The binder, a nanobody, covered a patch of helices and loops on a VapC family toxin from a type II toxin-antitoxin system of Pseudomonadota. The patch offered hydrophobic helical side chains, exposed loop backbone and a few charges.

Target sequence: MLKMTSKAILDTHTFLWFVGGNKAELNQKNISDIEQYANNHSLYLSAISLWEISMLAKKGRITLEIPCLKWIDQAPQMPGLELVPLTPAIAVESAFLPGDFHGDPTDRMIVATARVIQATLITRDVKIINYGQQGYMQTAPL

Starting nanobody: QVQLVESGGGLVQVGGSLRLSCVVSGSTLSKYTIGWYRQAPGKRREMVADIGMLGILNYAGSVKGRFTISRDNAKKTSYLQMNNVKPEDTGVYYCRLSRLDDYWGQGTQVTVSS

Folding the sequences together gives this model.
């Protein structure tokens, strides 16, 4: 049984897999666990993920049903999902992450968000999973 | 009980157009991925196009630019507009509604003739 904190945050790809219904990347347990967080109004997404999604759409890596700005305005309104802005506390935390974390800037911001809001980060990113295994945060590997 | 019923299949000439419909009963479309798969005789069922719960569209490379998937959540219906059809588009087209469980329709035949 996955150890569930009261809050979960998705990284960008996990969010896209979940809302896209990508069963090649997410098994039934993954989907059920994420839905449980959403049903409890405790599922989170960093605002930096919206920037990443916008870049993917600009590059043609994903196709959106409606124009990107409208999609970005609507996606955080998914029931049970809360958007976390890049607050000053999160910005500072991302720069001063404890330990030896070598993720890129967006990874650092997502990790810092998870730490500040005390959420489990659901991810397949090996660097983030290893960081969590060192005790610096809670992770739920996919 | 969730049921999916496809319609709109038939014979279409090369270069022509055809519109498939899938009506879902016993569920809403929200929170699901709805999509279209196809299977030619002797081949594996392959994804053609789908729409995720928040409107992210995926297309198989072989149909991109020619086919358009859409949905009407109020009517619980998905559409597949097939334009500029080719002989390789021949097959049985299945509607899929997916989240934890997969629900499939019985399929509708599309035959592209020269």
């Amino acid at each position: 049984m996955l150890k569930m904190t009261s809050k979960a945050i998705l990284d960008t790809h996990t969010f896209l897999w979940f809302v896209g219904g990508n069963k090649a990347e997410l098994n039934q347990k993954n989907i059920s666990d994420i839905e449980q967080y959403a049903n409890n109004h405790s599922l989170y997404l960093s605002a930096i993920s919206l920037w990443e999604i916008s870049m993917l759409a600009k590059k043609g890596r994903i196709t959106l049903e409606i124009p990107c700005l409208k999609w970005i305005d609507q996606a955080p309104q998914m029931p049970g999902l809360e958007l976390v802005p890049l607050t000053p506390a999160i910005a500072v935390e991302s720069a001063f992450l404890p330990g030896d974390f070598h993720g890129d800037p967006t990874d650092r911001m997502i990790v810092a968000t998870a730490r500040v809001i005390q959420a489990t980060l659901i991810t397949r990113d090996v660097k983030i999973i290893n960081y969590g295994q060192q005790g610096y945060m809670q992770t739920a590997p996919l | 009980q969730v049921q999916l019923v496809e319609s709109g299949g038939g014979l279409v000439q090369v270069g022509g157009s055809l519109r498939l419909s899938c009506v879902v009963s016993g569920s809403t479309l929200s929170k699901y991925t709805i999509g279209w798969y196809r299977q030619a005789p002797g081949k594996r069922r392959e994804m053609v196009a789908d729409i995720g719960m928040l409107g992210i569209l995926n297309y198989a490379g072989s149909v991109k630019g020619r086919f358009t998937i859409s949905r009407d959540n109020a009517k619980k219906t998905s559409y597949l507009q097939m334009n500029n059809v080719k002989p390789e588009d021949t097959g049985v087209y299945y509607c899929r509604l997916s989240r934890l469980d997969d629900y499939w329709g019985q399929g509708t035949q599309v035959t592209v003739s020269s």

All structures and binding outcomes here were predicted by computation, and none was measured. Numbering is sequential along each chain and follows no antibody scheme. Each variant was built on and compared with the best design so far, called the reference, which at first was the starting nanobody.

The first variant combined G52Y and G55V in the binder's CDR2 loop. Gly52 had grazed target Val19 and Gly20, while Gly55 had made a backbone-to-backbone hydrogen bond with target Glu65. In this binder, the pair sharply reduced predicted binding. No reliable bound structure emerged. Glycine fits tight spaces and allows unusual backbone angles, so either larger residue may have distorted the loop.

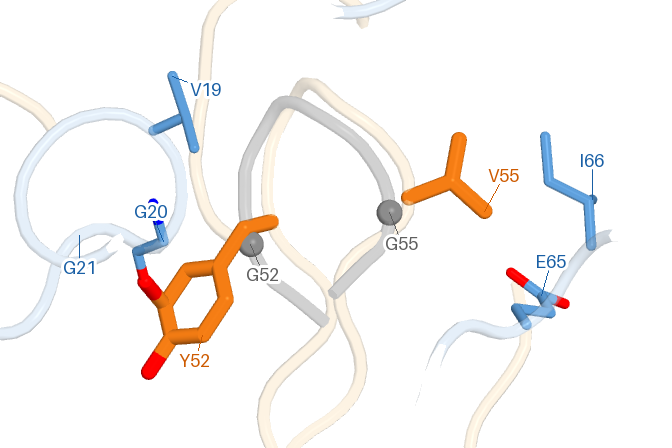
G55V and G52Y are shown with old residues in gray, new side chains in orange, and target Val19, Gly20, Gly21, Glu65 and Ile66 in blue. Only one of the repeated predictions is pictured each time, with dashes for its possible hydrogen bonds; the description keeps to bonds found in a majority of the models.

Next came G55K with R99Y. Besides altering the glycine bonded to target Glu65, this replaced a CDR3 arginine that had formed a salt bridge with target Glu35 and a backbone hydrogen bond to target Lys23. The variant was expected to bind far less avidly than the reference. Its placement was uncertain, and either crowding at position 55 or loss of the charge pair could have been responsible.

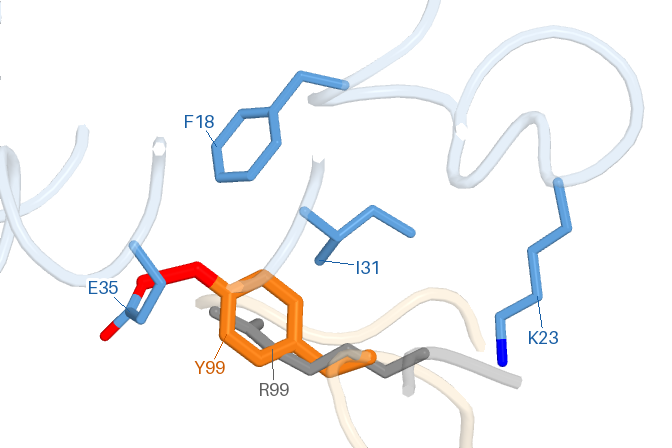
R99Y is shown with target Phe18, Lys23, Ile31 and Glu35.

D101N removed the charge from a CDR3 aspartate that had only brushed target Lys23 and Gln28. The computed consequence was that binding held about level, and the change was not kept. Asparagine brushed the same residues, suggesting that the charge mattered little in this setting.

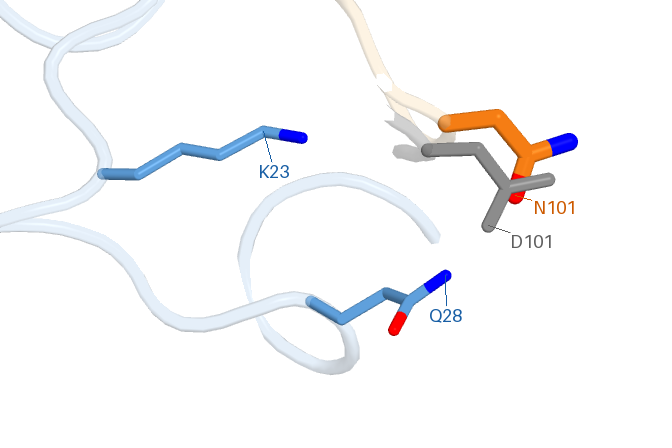
D101N is shown beside target Lys23 and Gln28.

Another variant carried G52K, L54G, G55S and D101E. Binder Leu54 had nestled against target Phe15, Val19, Trp71 and Ala75, next to Gly55 and its backbone bond, while Gly52 and Asp101 had made only glancing contact. Together, these changes greatly reduced modelled binding. The complex could not be predicted with confidence. Removing leucine plausibly left a hydrophobic surface uncovered, although the replaced glycines were also suspects.

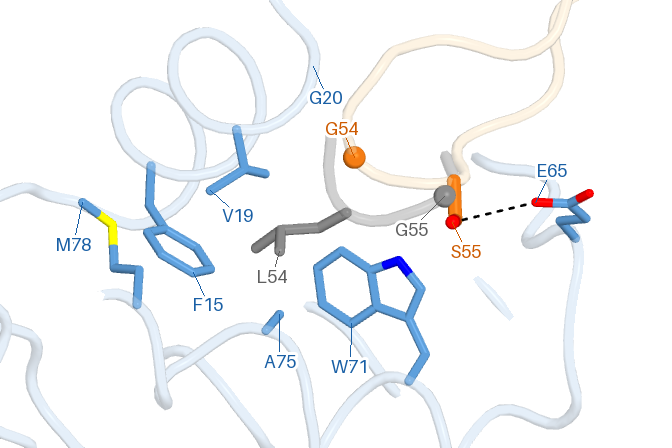
L54G and G55S are shown with target residues including Phe15, Val19, Glu65, Trp71 and Ala75.

L100Y replaced a CDR3 leucine that had rested on target Ile31 and Ser32 and made backbone hydrogen bonds to target Lys23 and Gln28. This binder was predicted to bind less avidly than the reference. There was no dependable structure to inspect, but a long, rigid aromatic side chain may have fitted poorly against that helix.

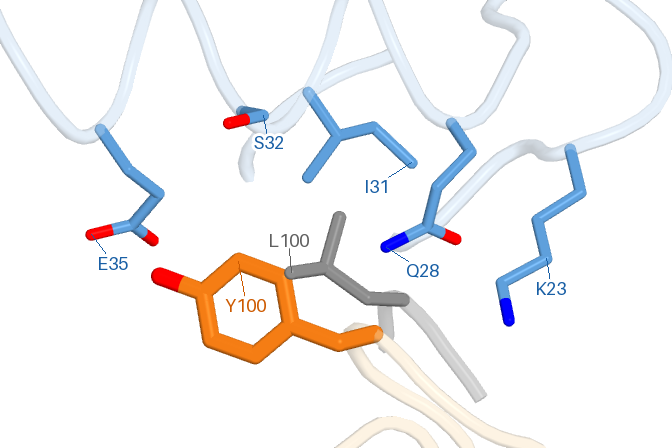
L100Y is shown with target Lys23, Gln28, Ile31, Ser32 and Glu35.

M53Y, G55R, R99Q and L100S were then made together. Binder Met53 had lain against target Val19 and Met78, bonding backbone to backbone with Val19. Gly55 had engaged target Glu65, and Arg99 and Leu100 the target helix bearing Ile31 and Glu35. As a consequence, predicted binding worsened greatly. The new contacts were unresolved, and with packing, charge and loop shape all potentially disturbed, no single change could be blamed.

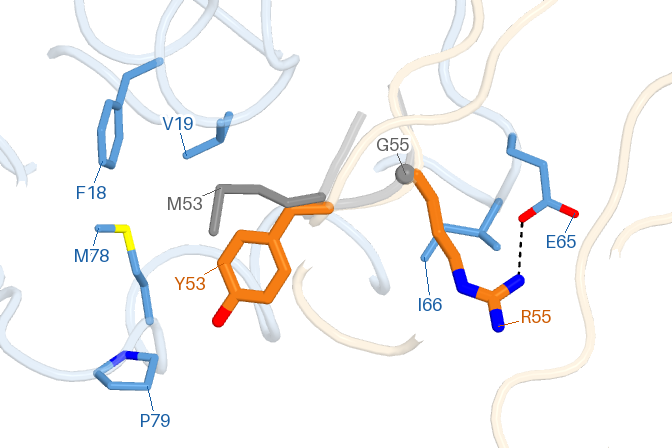
M53Y and G55R are shown with target Phe18, Val19, Glu65, Ile66, Met78 and Pro79.

G55R was also paired with S98T. Binder Gly55 had bonded to the backbone of target Glu65, and Ser98 had made a hydrogen bond to target Lys23. In this binder, the changes cut computed binding steeply. No convincing docked arrangement appeared. Arginine near glutamate might look attractive, but the original interaction used the backbone, whose geometry probably mattered more than charge. The extra methyl group of threonine could also have interfered.

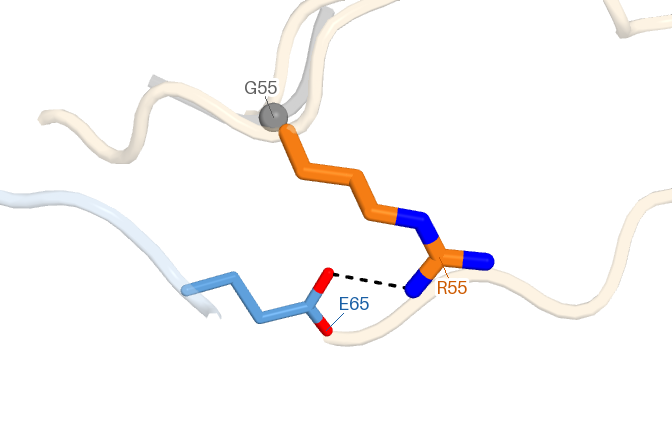
G55R is shown beside target Glu65.

The next variant brought together T33L, G52F, G55R and L57F. Thr33 in CDR1 had hydrogen-bonded to the backbone of target Gly20 and Gly21. Leu57, just beyond the binder's Gly52 and Gly55, had leaned on target Thr63 and Glu65 and shared a backbone bond with Thr63. The variant was expected to bind much less avidly than the reference. It could not be placed reliably, perhaps because so much added bulk held the two backbones apart.

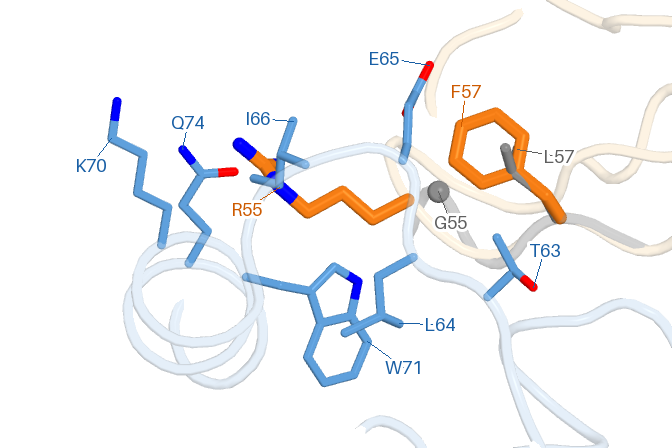
G55R and L57F, laid onto the earlier design's pose, are shown with target residues including Thr63, Leu64, Glu65 and Trp71.

T33I, I51L, L57I and D101L followed. Binder Thr33 and Leu57 had bonded to the target loops around Gly21 and Thr63, respectively, while Ile51 had skimmed target Glu65 and Asp101 target Lys23 and Gln28. The modelled consequence was that binding roughly held, so the reference stayed. Ile33 traded hydrogen bonding for packing on target Gly20 and Gly21, Leu51 settled against target Glu65, Ile57 preserved leucine's contacts, and Leu101 remained peripheral. Binder Met53, Ile56 and Tyr59 gained packing on target Phe18, Leu16 and Thr63, respectively. The extra packing may have offset the lost polar contact.

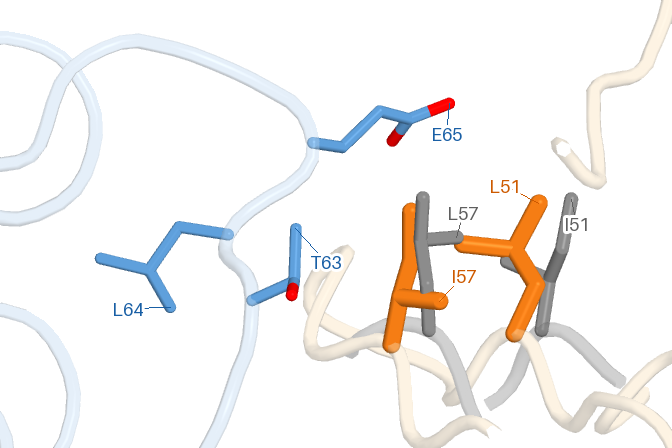
L57I and I51L are shown with target Thr63, Leu64 and Glu65.

G55A and R99P replaced the glycine bonded to target Glu65 and the arginine paired with target Glu35. In this binder, they severely reduced predicted binding. No trustworthy complex resulted. Even a methyl group may have been too much at position 55, but proline, which removes the charge and constrains the backbone, offered an equally good explanation.

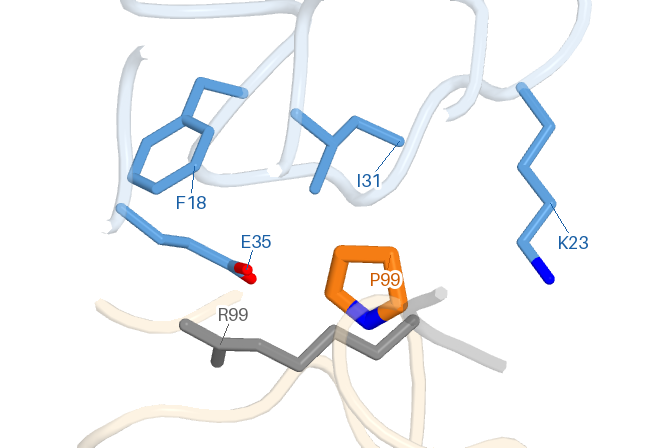
R99P is shown with target Phe18, Lys23, Ile31 and Glu35.

A further variant combined K31M, L54F, N58T and L100V. Binder Lys31 and Asn58 had lacked any persistent contact, Leu54 had occupied the hydrophobic surface around target Trp71, and Leu100 had rested on target Ile31 and Ser32. This binder was predicted to bind more avidly than the reference and replaced it, carrying all four changes forward.

Phe54 kept contact with target Val19, Trp71 and Ala75, gave up Phe15, and reached Gln74 and Met78. Met31 met target Pro79, while Thr58 still had no steady partner. Val100 added packing on target Glu35 but lost its backbone bond to target Gln28, which now hydrogen-bonded with binder Asp101. Broader hydrophobic coverage was a likely reason for the gain, though no change was tested alone.

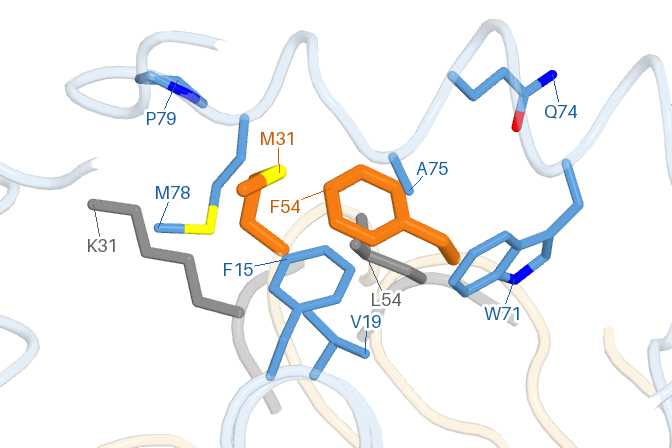
L54F and K31M are shown with target Phe15, Val19, Trp71, Gln74, Ala75, Met78 and Pro79.

S98G removed the side chain of the serine that had hydrogen-bonded to target Lys23. Its computed consequence was that binding improved, and this variant became the reference. Gly98 made no lasting contact, and binder Arg96 now lay near target Lys23, a normally unfavorable meeting of like charges. The contacts therefore did not explain the gain. Glycine may have let CDR3 adopt a less strained shape.

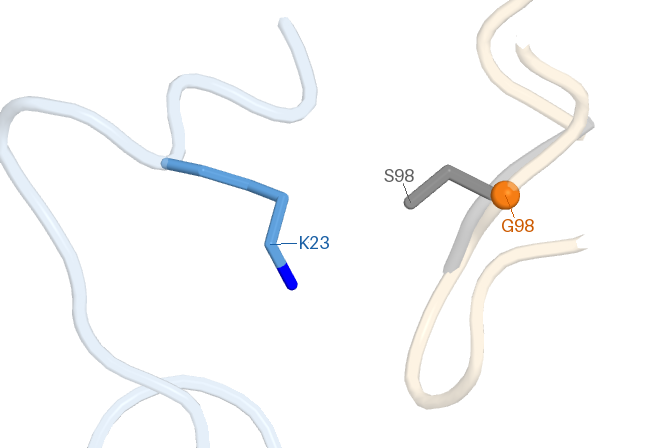
S98G is shown beside target Lys23.

I51V, G52Y, F54Y and G55T all fell within CDR2. Ile51 and Gly52 had touched the target only lightly, Phe54 had covered the surface around target Trp71 and Met78, and Gly55 had bonded to target Glu65. In this binder, the set drastically reduced modelled binding. The binding mode was left uncertain. A tyrosine hydroxyl might have been costly to bury, but the result also matched every earlier variant lacking Gly55.

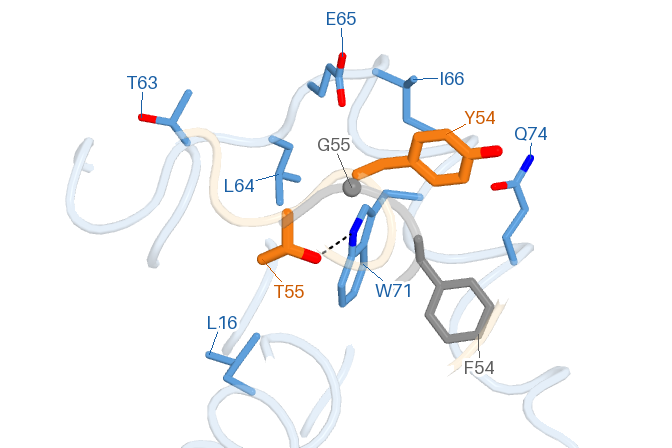
F54Y and G55T are shown with target residues including Leu16, Glu65, Trp71 and Gln74.

Y32K was then tried with D101N. Tyr32 in CDR1 had made no consistent contact, and Asp101 had been hydrogen-bonded to target Gln28. The variant was expected to bind more avidly than the reference, and both changes were carried forward. Lys32 found no steady partner and Asn101 only grazed target Gln28, so the contacts gave no explanation. D101N had been neutral earlier, but in a different background, so the credit could not simply go to Y32K.

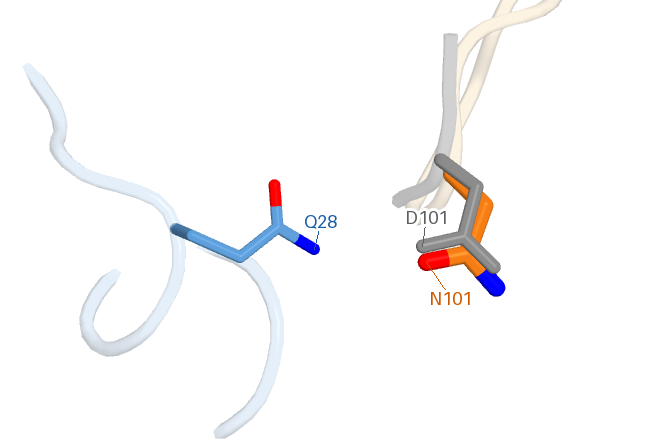
D101N is shown beside target Gln28.

V100L and D102E each enlarged a CDR3 side chain by one carbon. In the reference, Val100 had touched target Glu35 and made a backbone hydrogen bond to target Gln28, while Asp102 had formed a salt bridge with target Lys23. The predicted consequence was that binding worsened greatly. Leu100 lay against target Gln28, Ile31, Ser32 and Glu35 without the backbone bond, and Glu102 kept the salt bridge while pressing on Lys23. Binder Arg99 gained packing on target Phe18 and Gly21, but Thr33 lost its bond to target Gly20, and Met53 and Arg96 lost their packing on target Phe18 and Lys23, respectively. Since leucine had been accommodated in the starting design, the longer acid or the combination may have shifted the binder.

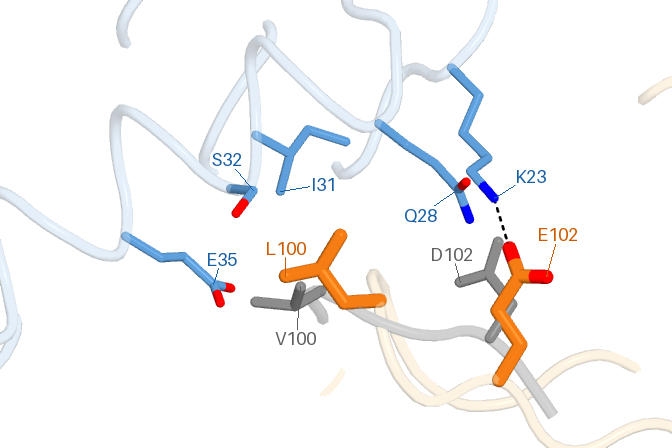
V100L and D102E are shown with target Lys23, Gln28, Ile31, Ser32 and Glu35.

The best design overall carried K31M, Y32K, L54F, N58T, S98G, L100V and D101N. It was predicted to bind far better than the starting nanobody, with moderate confidence in its modelled interface.

Final sequence: QVQLVESGGGLVQVGGSLRLSCVVSGSTLSMKTIGWYRQAPGKRREMVADIGMFGILTYAGSVKGRFTISRDNAKKTSYLQMNNVKPEDTGVYYCRLGRVNDYWGQGTQVTVSS

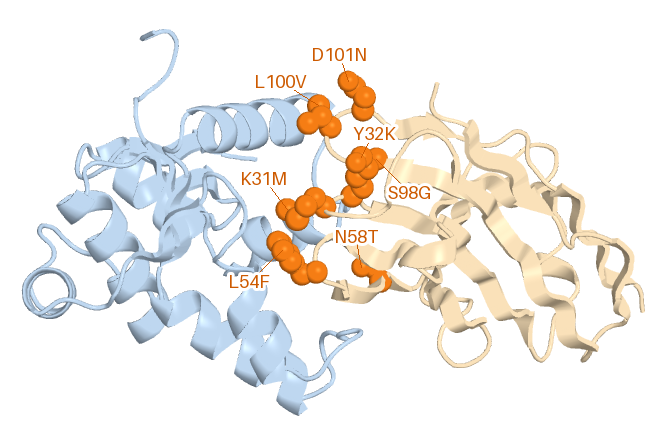
The whole final complex is shown with the target in pale blue, the binder in pale orange, and side chains that differ from the start as orange spheres.

Against this target, the predictions favored a CDR2 that lay backbone to backbone with the surface, with binder Met53, Gly55 and Leu57 bonding to target Val19, Glu65 and Thr63. Hydrophobic side chains completed that fit: Phe54 on target Trp71, Ala75 and Met78, Ile56 on target Leu16, Val19, Leu64 and Trp71, and leucine or isoleucine at position 57. Nearby, threonine or isoleucine at binder position 33 suited target Gly20 and Gly21. Opposite charges surrounded this core, with framework Arg71 meeting target Glu65, Arg99 meeting target Glu35, and Asp102 meeting target Lys23. In CDR3, the favored design had compact residues, glycine at 98 and valine at 100, while position 101 was more tolerant.

The predictions argued against tyrosine at binder position 100 and against enlarging positions 100 and 102 together. Every variant that replaced Gly55 fared far worse, although each had other changes too, and Gly52 and Arg99 were only ever replaced alongside it. The cautious reading was to keep all three and to seek additional hydrophobic contact without pushing the backbones apart.